Fitting an antibody to an aphid chromo domain

A phenylalanine on a beta strand marks this site, with aliphatic side chains nearby and acidic ones around the edge. The target is a chromo domain-containing protein from Macrosiphum euphorbiae, and the binder is an antibody Fv. All structures and binding outcomes here come from computation, not experiment.

Target sequence: MSVRENDNTTTPNSETKIMEEILGVTKFDENLTFLVKWANIEEPQIILAEQLNLLYPQKVIKYYEARLRFD

Starting binder: VH: EVQLVESGAEVKKPGASVKVSCKASGYNFLDSVMTWVRQAPGQGLEWMGWIIPDIGYTNYAQRLQGRVTMTTDTSTSTAYMELRSLRSDDTAVYYCARVRLSRSRGINFYFDPWGQGTLVTVSS VL: DIQMTQSPSSLSASVGDRVTITCRASQSIGYLLNWYQQKPGKAPKLLISAATSLQSGVPSRFSGSGSGTDFTLTISSLQPDDFATYYCQQGLPYNITFGQGTKLEIK

Predicted complex (target, then binder):
């Protein structure tokens, strides 16, 4: 039952970064692309949505939820 | 056909500012990134920064931080680069270029096409 | 910053020669290396992206190789149209840098 093990809580592998904030999302050469601020990295970084969705799905979901509109 | 057409040559005195424009056509301006690169006479290419028109985010070369501002007008598909506090060593041809993304072995930024270049001459 | 060092700075060659130009990165950049050709008074023109990918419309005599820190642009049989200055560019999204250029002149 390890669906979506993308996390900073299961095993501390050296490649997992702590995300501070998703600053934006845009289409770039037909690639959905996020601009992400990582902890302890001064410059925001560009990451493909297909990668961010796999690695940080809860953060991505929260980002979209904050931008949903209900009439 | 993708085209980038830049504004005409400029002559400036030290301490002034210059704003170069780059009008894009032939592609969706909001689905891309625009970069600026300059070349002093007889010298190589120096990257200045890029802007994401859709979200307005800019990233500048550290040497130019504080002196450069990149903006866009999405209604006219035009990018602008303003360089302030000009010095004689800012004399260069200023190019705009569309940034392309290659992702097969990591995110790679490459530039295609380029504008024709704008000569900015700074002289006392 | 990642410094890109090209060699040679210039060379003379004849039509029909095989030419190689090298580019070295000060730290590993994987395959994130692009090559441009520039003729006097003209904007640079993209030749190769991601170390090895030849751009549409670029003659097949151009090829790129390498990864990590060492990259090579090869022209298998030099043509008159190939006399130009060549630049490599590391393509990481931040702090983008170019090599200093290699001027290829007719002998």
């Amino acid at each position: 039952m390890s669906v979506r093990e993308n996390d900073n809580t299961t095993t501390p592998n050296s490649e997992t970064k702590i995300m501070e904030e998703i600053l934006g999302v845009t289409k770039f050469d037909e690639n959905l692309t996020f601009l992400v601020k990582w902890a302890n990295i001064e410059e925001p970084q560009i990451i493909l949505a297909e990668q961010l969705n796999l690695l940080y799905p809860q953060k991505v979901i929260k980002y979209y939820e904050a931008r949903l509109r209900f009439d | 056909e993708v085209q980038l057409v830049e504004s005409g040559a400029e002559v400036k005195k030290p301490g002034a500012s210059v704003k170069v424009s780059c009008k894009a056509s032939g592609y969706n301006f909001l689905d891309s990134v625009m970069t600026w690169v300059r070349q002093a006479p007889g010298q190589g290419l120096e990257w200045m920064g890029w802007i994401i028109p859709d979200i307005g985010y800019t990233n500048y070369a550290q040497r130019l931080q504080g002196r450069v501002t990149m903006t866009t007008d999405t209604s006219t598909s035009t990018a602008y680069m303003e360089l302030r506090s000009l010095r004689s060593d800012d004399t260069a041809v200023y190019y705009c270029a569309r940034v392309r993304l290659s992702r097969s072995r990591g995110i790679n930024f490459y530039f295609d096409p380029w504008g024709q270049g704008t000569l900015v001459t700074v002289s006392s | 910053d990642i410094q890109m060092t090209q060699s040679p700075s210039s060379l003379s060659a004849s039509v029909g020669d095989r030419v190689t130009i090298t580019c070295r990165a000060s730290q590993s950049i994987g395959y994130l290396l692009n090559w441009y050709q520039q003729k006097p008074g003209k904007a640079p023109k993209l030749l190769i992206s991601a170390a090895t990918s030849l751009q549409s419309g670029v003659p097949s005599r151009f090829s790129g190789s390498g990864s990590g820190t060492d990259f090579t642009l090869t022209i298998s049989s030099l043509q008159p149209d190939d006399f130009a200055t060549y630049y490599c560019q590391q393509g990481l999204p931040y702090n983008i840098t170019f090599g200093q250029g290699t001027k290829l002149e007719i002998k």

HC and LC mark the binder's heavy and light chains, numbered sequentially along each. Every mutant is made from, and compared with, the best design so far, called the reference.

What consequence does HC I107Q/LC P93L/LC Y94M have for binding?

Result: Predicted binding becomes stronger. In CDR-H3, HC Gln107 still packs against target Ile47 and Leu48 and adds hydrogen bonds to the backbone of Ile46 and Leu48, which isoleucine's side chain cannot make. That plausibly outweighs losing LC Tyr94's hydrogen bonds. LC Met94 rests on target Ile46, and LC Leu93 grazes target Gln45. This mutant becomes the reference.

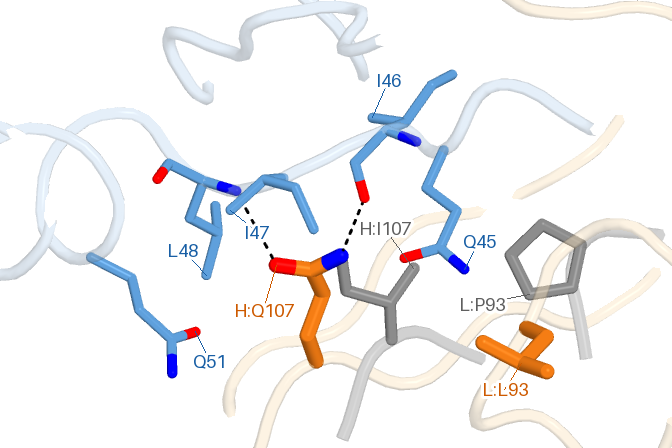
HC I107Q and LC P93L near target Gln45 to Leu48, with old side chains gray, new ones orange and target residues blue. Only one of the repeated predictions is pictured each time, with dashes for its possible hydrogen bonds; a bond that most other predictions lack is treated as absent in the text.

Would HC D31H/LC N95P hurt how the binder sticks?

Result: No, it is predicted to help. In CDR-H1, HC His31 keeps the backbone hydrogen bond to target Asp29 and adds packing on Lys27. LC Pro95 meets target Glu43 as asparagine did, but may stiffen CDR-L3, where LC Met94 now hydrogen-bonds through its backbone to target Gln45. Both substitutions carry forward.

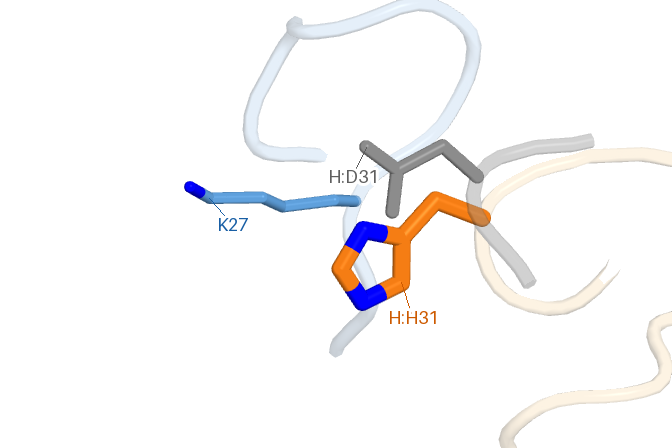
HC D31H beside target Lys27, with the old binder laid onto the new pose.

How does HC G106S/HC F109L/LC Y31T bind compared with the reference?

Result: About equally, in the model. HC Leu109 keeps target Ile46 but loses Phe28, perhaps offset by new hydrogen bonds from CDR-H1 to target Glu30. The other positions give up only glancing contacts. The reference stays.

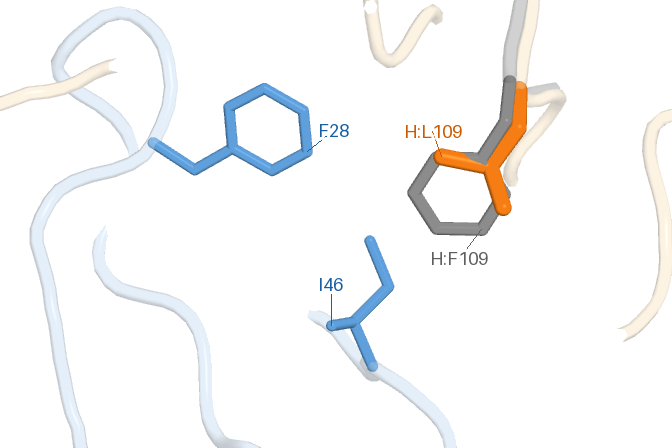
HC F109L with target Phe28 and Ile46.

Could HC R100N/R103I/R105S cost the binder some grip?

Result: Yes, the predicted grip loosens. HC Asn100 loses the salt bridge to target Asp29. HC Ile103 still packs on target Leu48 but loses the Glu50 salt bridge and Asn31 hydrogen bond, while HC Arg105 had little contact to lose. Removing positive charge beside these acids is the likely cost. The reference stays.

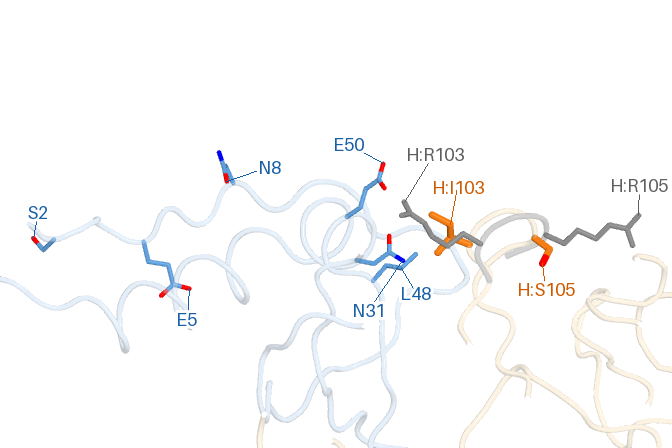
HC R103I and R105S with target Asn8, Asn31, Leu48 and Glu50.

What does HC H31L/S32E/Q107H do to binding?

Result: Predicted binding becomes much weaker, and the model cannot place the binder reliably. HC Gln107's hydrogen bonds may be lost, or HC Glu32 may be repelled by target Asp29, but these are guesses. The mutant is dropped.

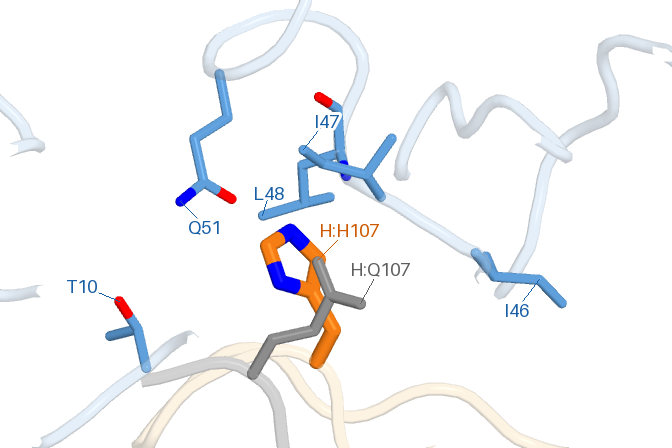
HC Q107H near target Ile46, Ile47 and Leu48.

Would HC W50Y/I55T/R98L harm binding?

Result: Yes, it is predicted to. HC Leu98 gives up arginine's salt bridge to target Asp29. In CDR-H2, HC Tyr50 keeps target Ile46, but neither it nor HC Thr55 reaches Leu35. Lost charge pairing and thinner packing could both contribute. The reference stays.

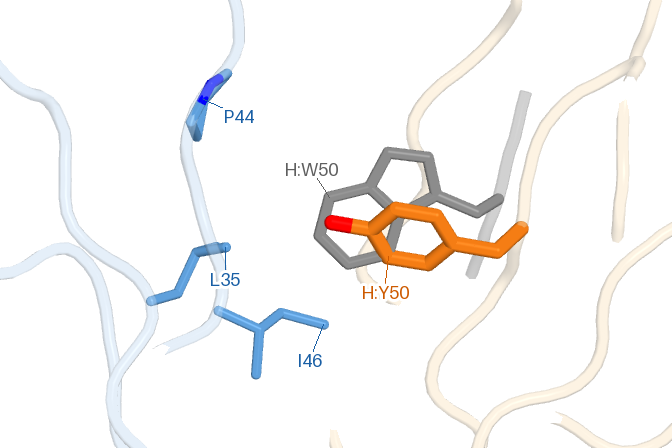
HC W50Y with target Leu35, Pro44 and Ile46.

How does HC W50F/Y57F/R103K compare with the reference?

Result: It is predicted to bind more tightly. HC Phe50 keeps target Ile46 though not Leu35, HC Phe57 still covers target Leu23, Leu35 and Pro44, and HC Lys103 preserves arginine's contacts. HC Asn59 gains packing on target Pro44. Rings without polar groups may suit this greasy patch, though the contacts hardly explain the gain. This is the new reference.

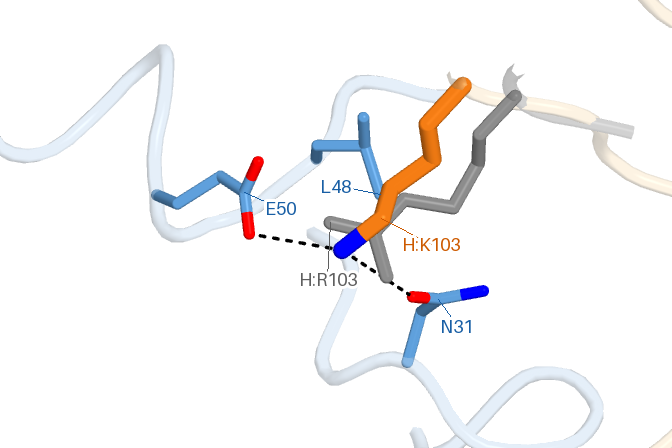
HC R103K with target Asn31, Leu48 and Glu50.

Could HC F57Y/HC F109K/LC M94K loosen the grip?

Result: Yes, the modelled grip loosens greatly, and the pose shifts. HC Lys109 brings charge where phenylalanine packed on target Phe28 and Ile46, and LC Lys94 lands near the like-charged target Lys17. HC Tyr57 loses target Leu23, but tyrosine served in earlier references, so the lysines are likelier causes. The mutant is dropped.

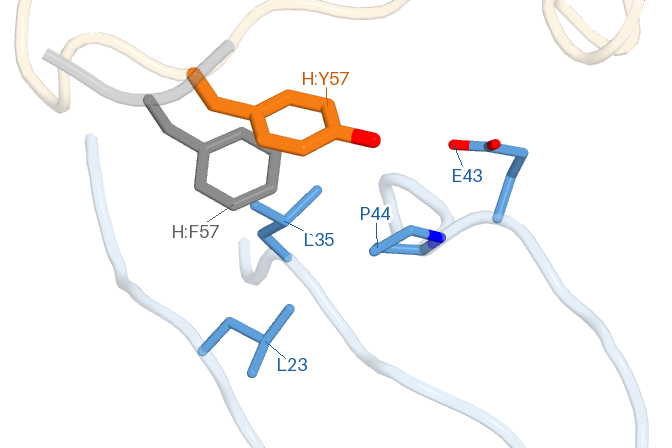
HC F57Y with target Leu23, Leu35 and Pro44.

What consequence does HC D54N/LC Y31S/LC M94Y have?

Result: Essentially none is predicted. HC Asn54 keeps the hydrogen bond to target Thr26, so charge seems unnecessary there. LC Tyr94 retains the backbone bond to target Gln45 while its packing moves to Ile46. LC position 31 stays out of contact. The reference stays.

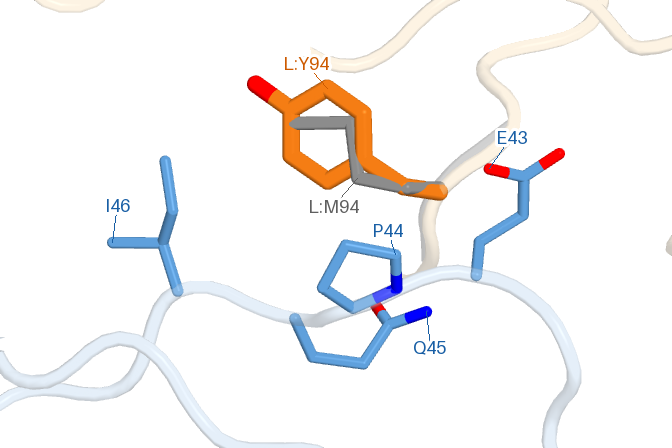
LC M94Y beside target Glu43 to Ile46.

Would HC H31Q/I52R hurt binding?

Result: Yes, severely, by prediction. HC Gln31 keeps histidine's contacts, whereas HC Arg52 trades packing on target Thr26 for a hydrogen bond to Thr33. HC Arg98 also loses its salt bridge to target Asp29. A long, charged side chain probably fits poorly at HC 52. The mutant is dropped.

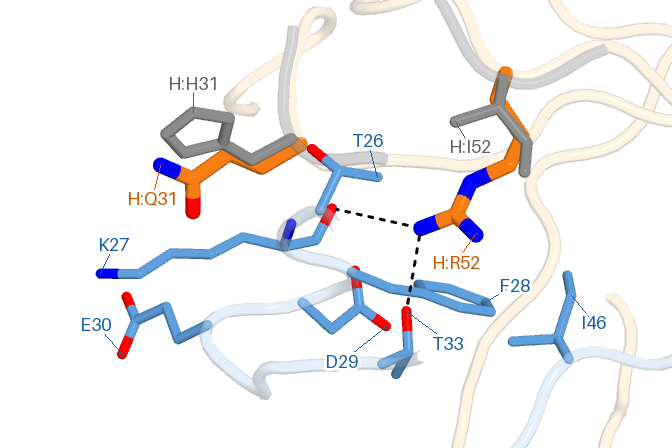
HC I52R and H31Q near target Thr26, Lys27, Asp29 and Thr33.

How does HC F57W/N59V/R105H bind relative to the reference?

Result: More weakly, in the model. HC Trp57 keeps target Leu23 and Leu35 but loses Pro44, HC Val59 packs on target Glu43 and Pro44, and HC position 105 remains out of contact. The larger ring may fit less well, though the contacts leave this uncertain. The reference stays.

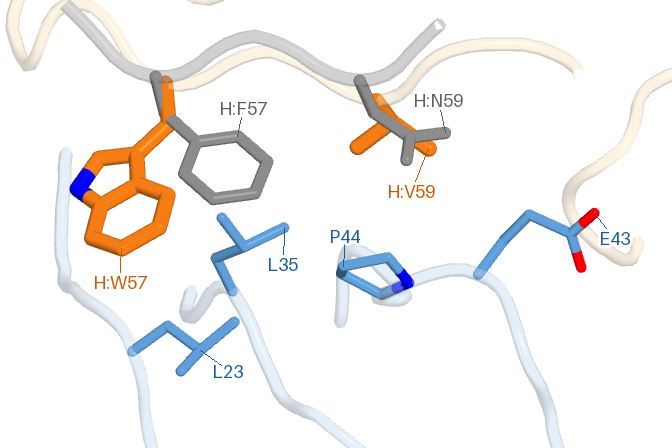
HC F57W and N59V with target Leu23, Leu35, Glu43 and Pro44.

Could HC V99A/HC F109L/LC Y31D cost some grip?

Result: No, the predicted grip stays about as before. HC Ala99 only brushes target Phe28, while HC Leu109 holds Phe28 and releases Ile46. LC Asp31 makes no lasting contact. CDR-H1 again picks up target Glu30, possibly compensating for the smaller side chains. The reference stays.

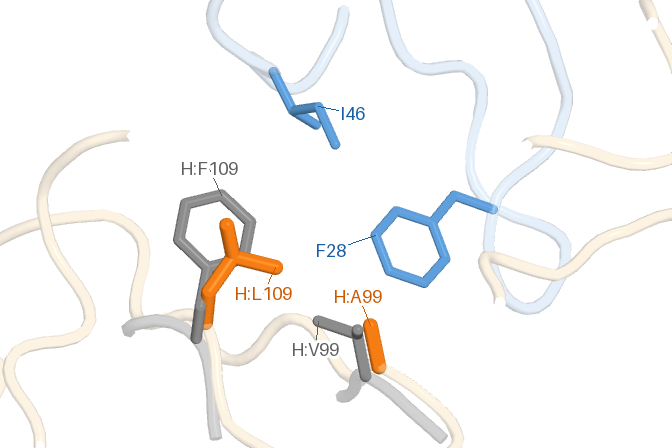
HC F109L and V99A with target Phe28 and Ile46.

What effect does HC H31N/R105S/Q107I have?

Result: Predicted binding becomes weaker. HC Asn31 keeps histidine's contacts and HC Ser105 has none to lose. HC Ile107, however, forfeits the hydrogen bonds to the target backbone and the packing on Ile47, which supports glutamine's value here. The reference stays.

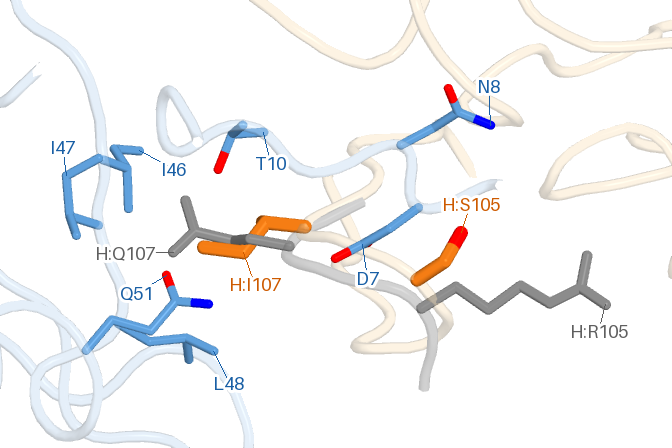
HC Q107I and R105S with target Asn8, Ile46, Ile47 and Leu48.

Would HC H31D/K103R impair sticking?

Result: No, little effect is expected. Both positions return to their starting residues with contacts intact. This hints that the earlier gains owed more to the accompanying substitutions, although opposing effects could cancel here. The reference stays.

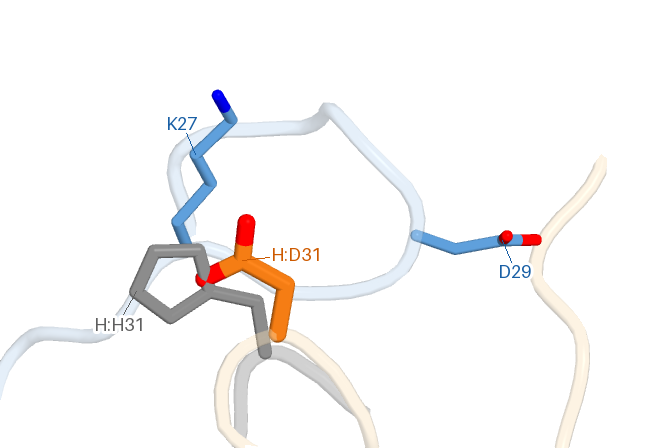
HC H31D with target Lys27 and Asp29.

How does LC Y31L/L92H/L93Q compare with the reference?

Result: Its modelled binding is much the same. LC positions 31 and 92 make no lasting contact before or after, and LC Gln93, like leucine, only skims target Ile41 and Gln45. These positions seem peripheral. The reference stays.

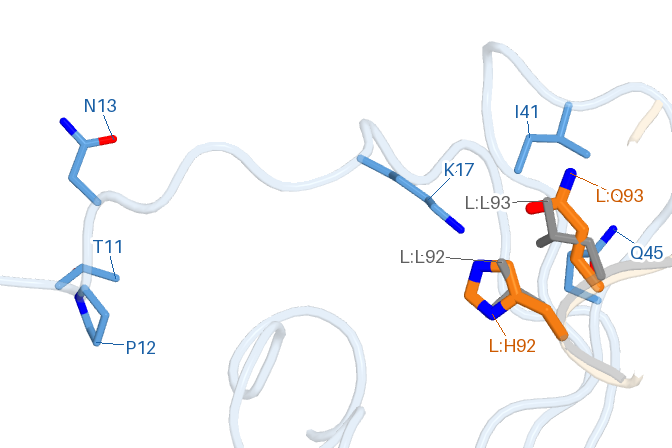
LC L93Q and L92H near target Lys17, Ile41 and Gln45.

Could HC L101P/LC M94L/LC P95Q weaken the hold?

Result: Yes, the predicted hold weakens. HC Pro101 still packs on target Phe28 and Leu48, and LC Gln95 gains a hydrogen bond to target Glu43. But LC Leu94 loses the backbone bond to target Gln45, and CDR-H2 loses packing on target Leu23, Thr26 and Pro44. Altered loop shapes may be responsible. The reference stays.

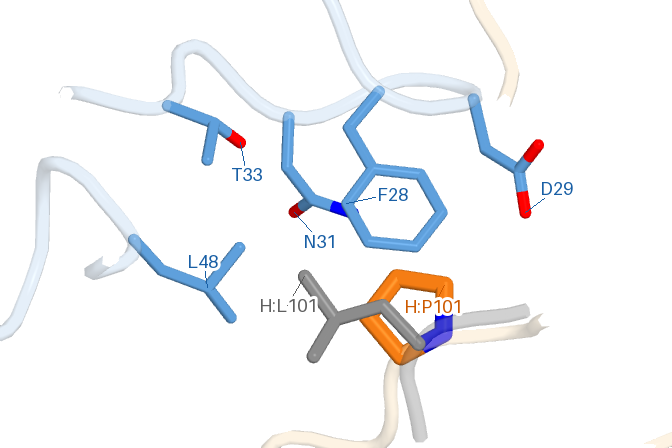
HC L101P with target Phe28, Asp29 and Leu48.

What does HC V33I/LC P95F mean for binding?

Result: Predicted binding becomes far weaker. HC Ile33 packs on target Phe28 as valine did, LC Phe95 loses proline's contact with target Glu43, and the same CDR-H2 packing disappears. Extra bulk at either position may unseat the binder. The mutant is dropped.

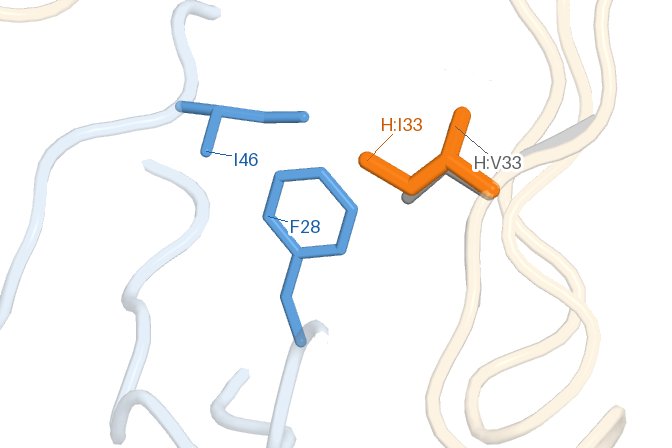
HC V33I with target Phe28 and Ile46.

Would LC Y31R/L93S/P95N hurt binding?

Result: Yes, it is predicted to hurt. LC Arg31 and Ser93 make no lasting contact. LC Asn95 hydrogen-bonds to target Glu43, yet CDR-H2 loses packing on target Thr26, Pro44 and Ile46. Every mutant replacing LC Pro95 loses some CDR-H2 packing, suggesting that proline helps seat the binder. The reference stays.

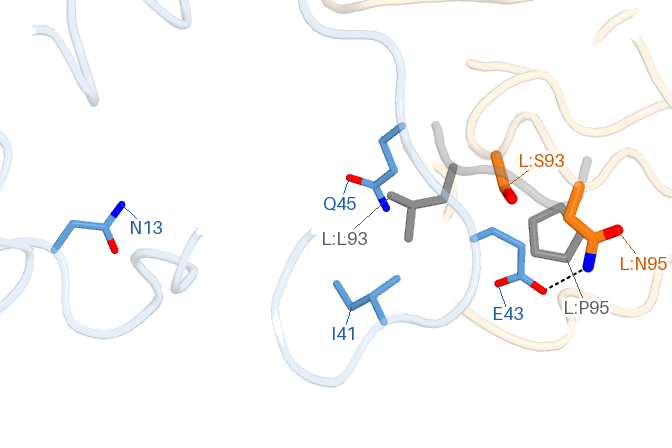
LC P95N and L93S near target Ile41, Glu43 and Gln45.

The best design overall carries HC D31H/W50F/Y57F/R103K/I107Q and LC P93L/Y94M/N95P. It is predicted to bind far better than the starting antibody, with a confidently modelled interface.

Final binder: VH: EVQLVESGAEVKKPGASVKVSCKASGYNFLHSVMTWVRQAPGQGLEWMGFIIPDIGFTNYAQRLQGRVTMTTDTSTSTAYMELRSLRSDDTAVYYCARVRLSKSRGQNFYFDPWGQGTLVTVSS VL: DIQMTQSPSSLSASVGDRVTITCRASQSIGYLLNWYQQKPGKAPKLLISAATSLQSGVPSRFSGSGSGTDFTLTISSLQPDDFATYYCQQGLLMPITFGQGTKLEIK

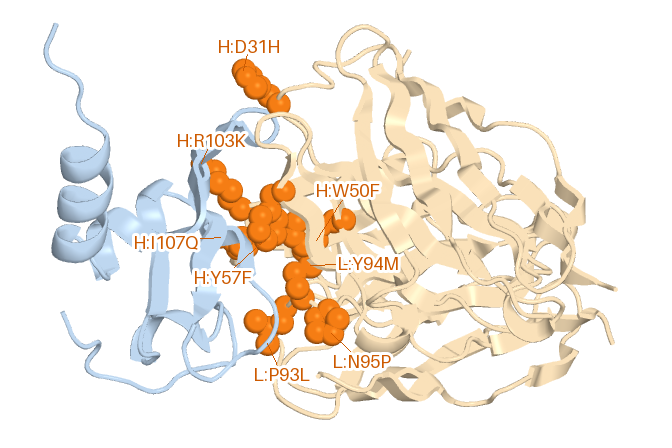
The final complex, with the target pale blue, the binder pale orange and side chains that differ from the start as orange spheres.

What does this target want from a binder?

The predictions favor nonpolar cover for target Phe28 and Ile46, supplied by HC Val33, Phe50, Val99, Leu101 and Phe109, with some room for smaller residues at HC 99 and 109. They favor HC Phe57 over target Leu23, Leu35 and Pro44. Polar partners complete the interface: HC Gln107 for the target backbone at Ile46 and Leu48, HC Arg98 and Arg100 for target Asp29, lysine or arginine at HC 103 for target Glu50, and aspartate or asparagine at HC 54 for target Thr26. Proline is preferred at LC 95, while LC 31, 92 and 93 appear tolerant.

Since substitutions always came in groups, these assignments are inferences. The predictions argue against removing the salt bridges, placing positive charge at HC 52, HC 109 or LC 94, and adding bulk at HC 33 or LC 95.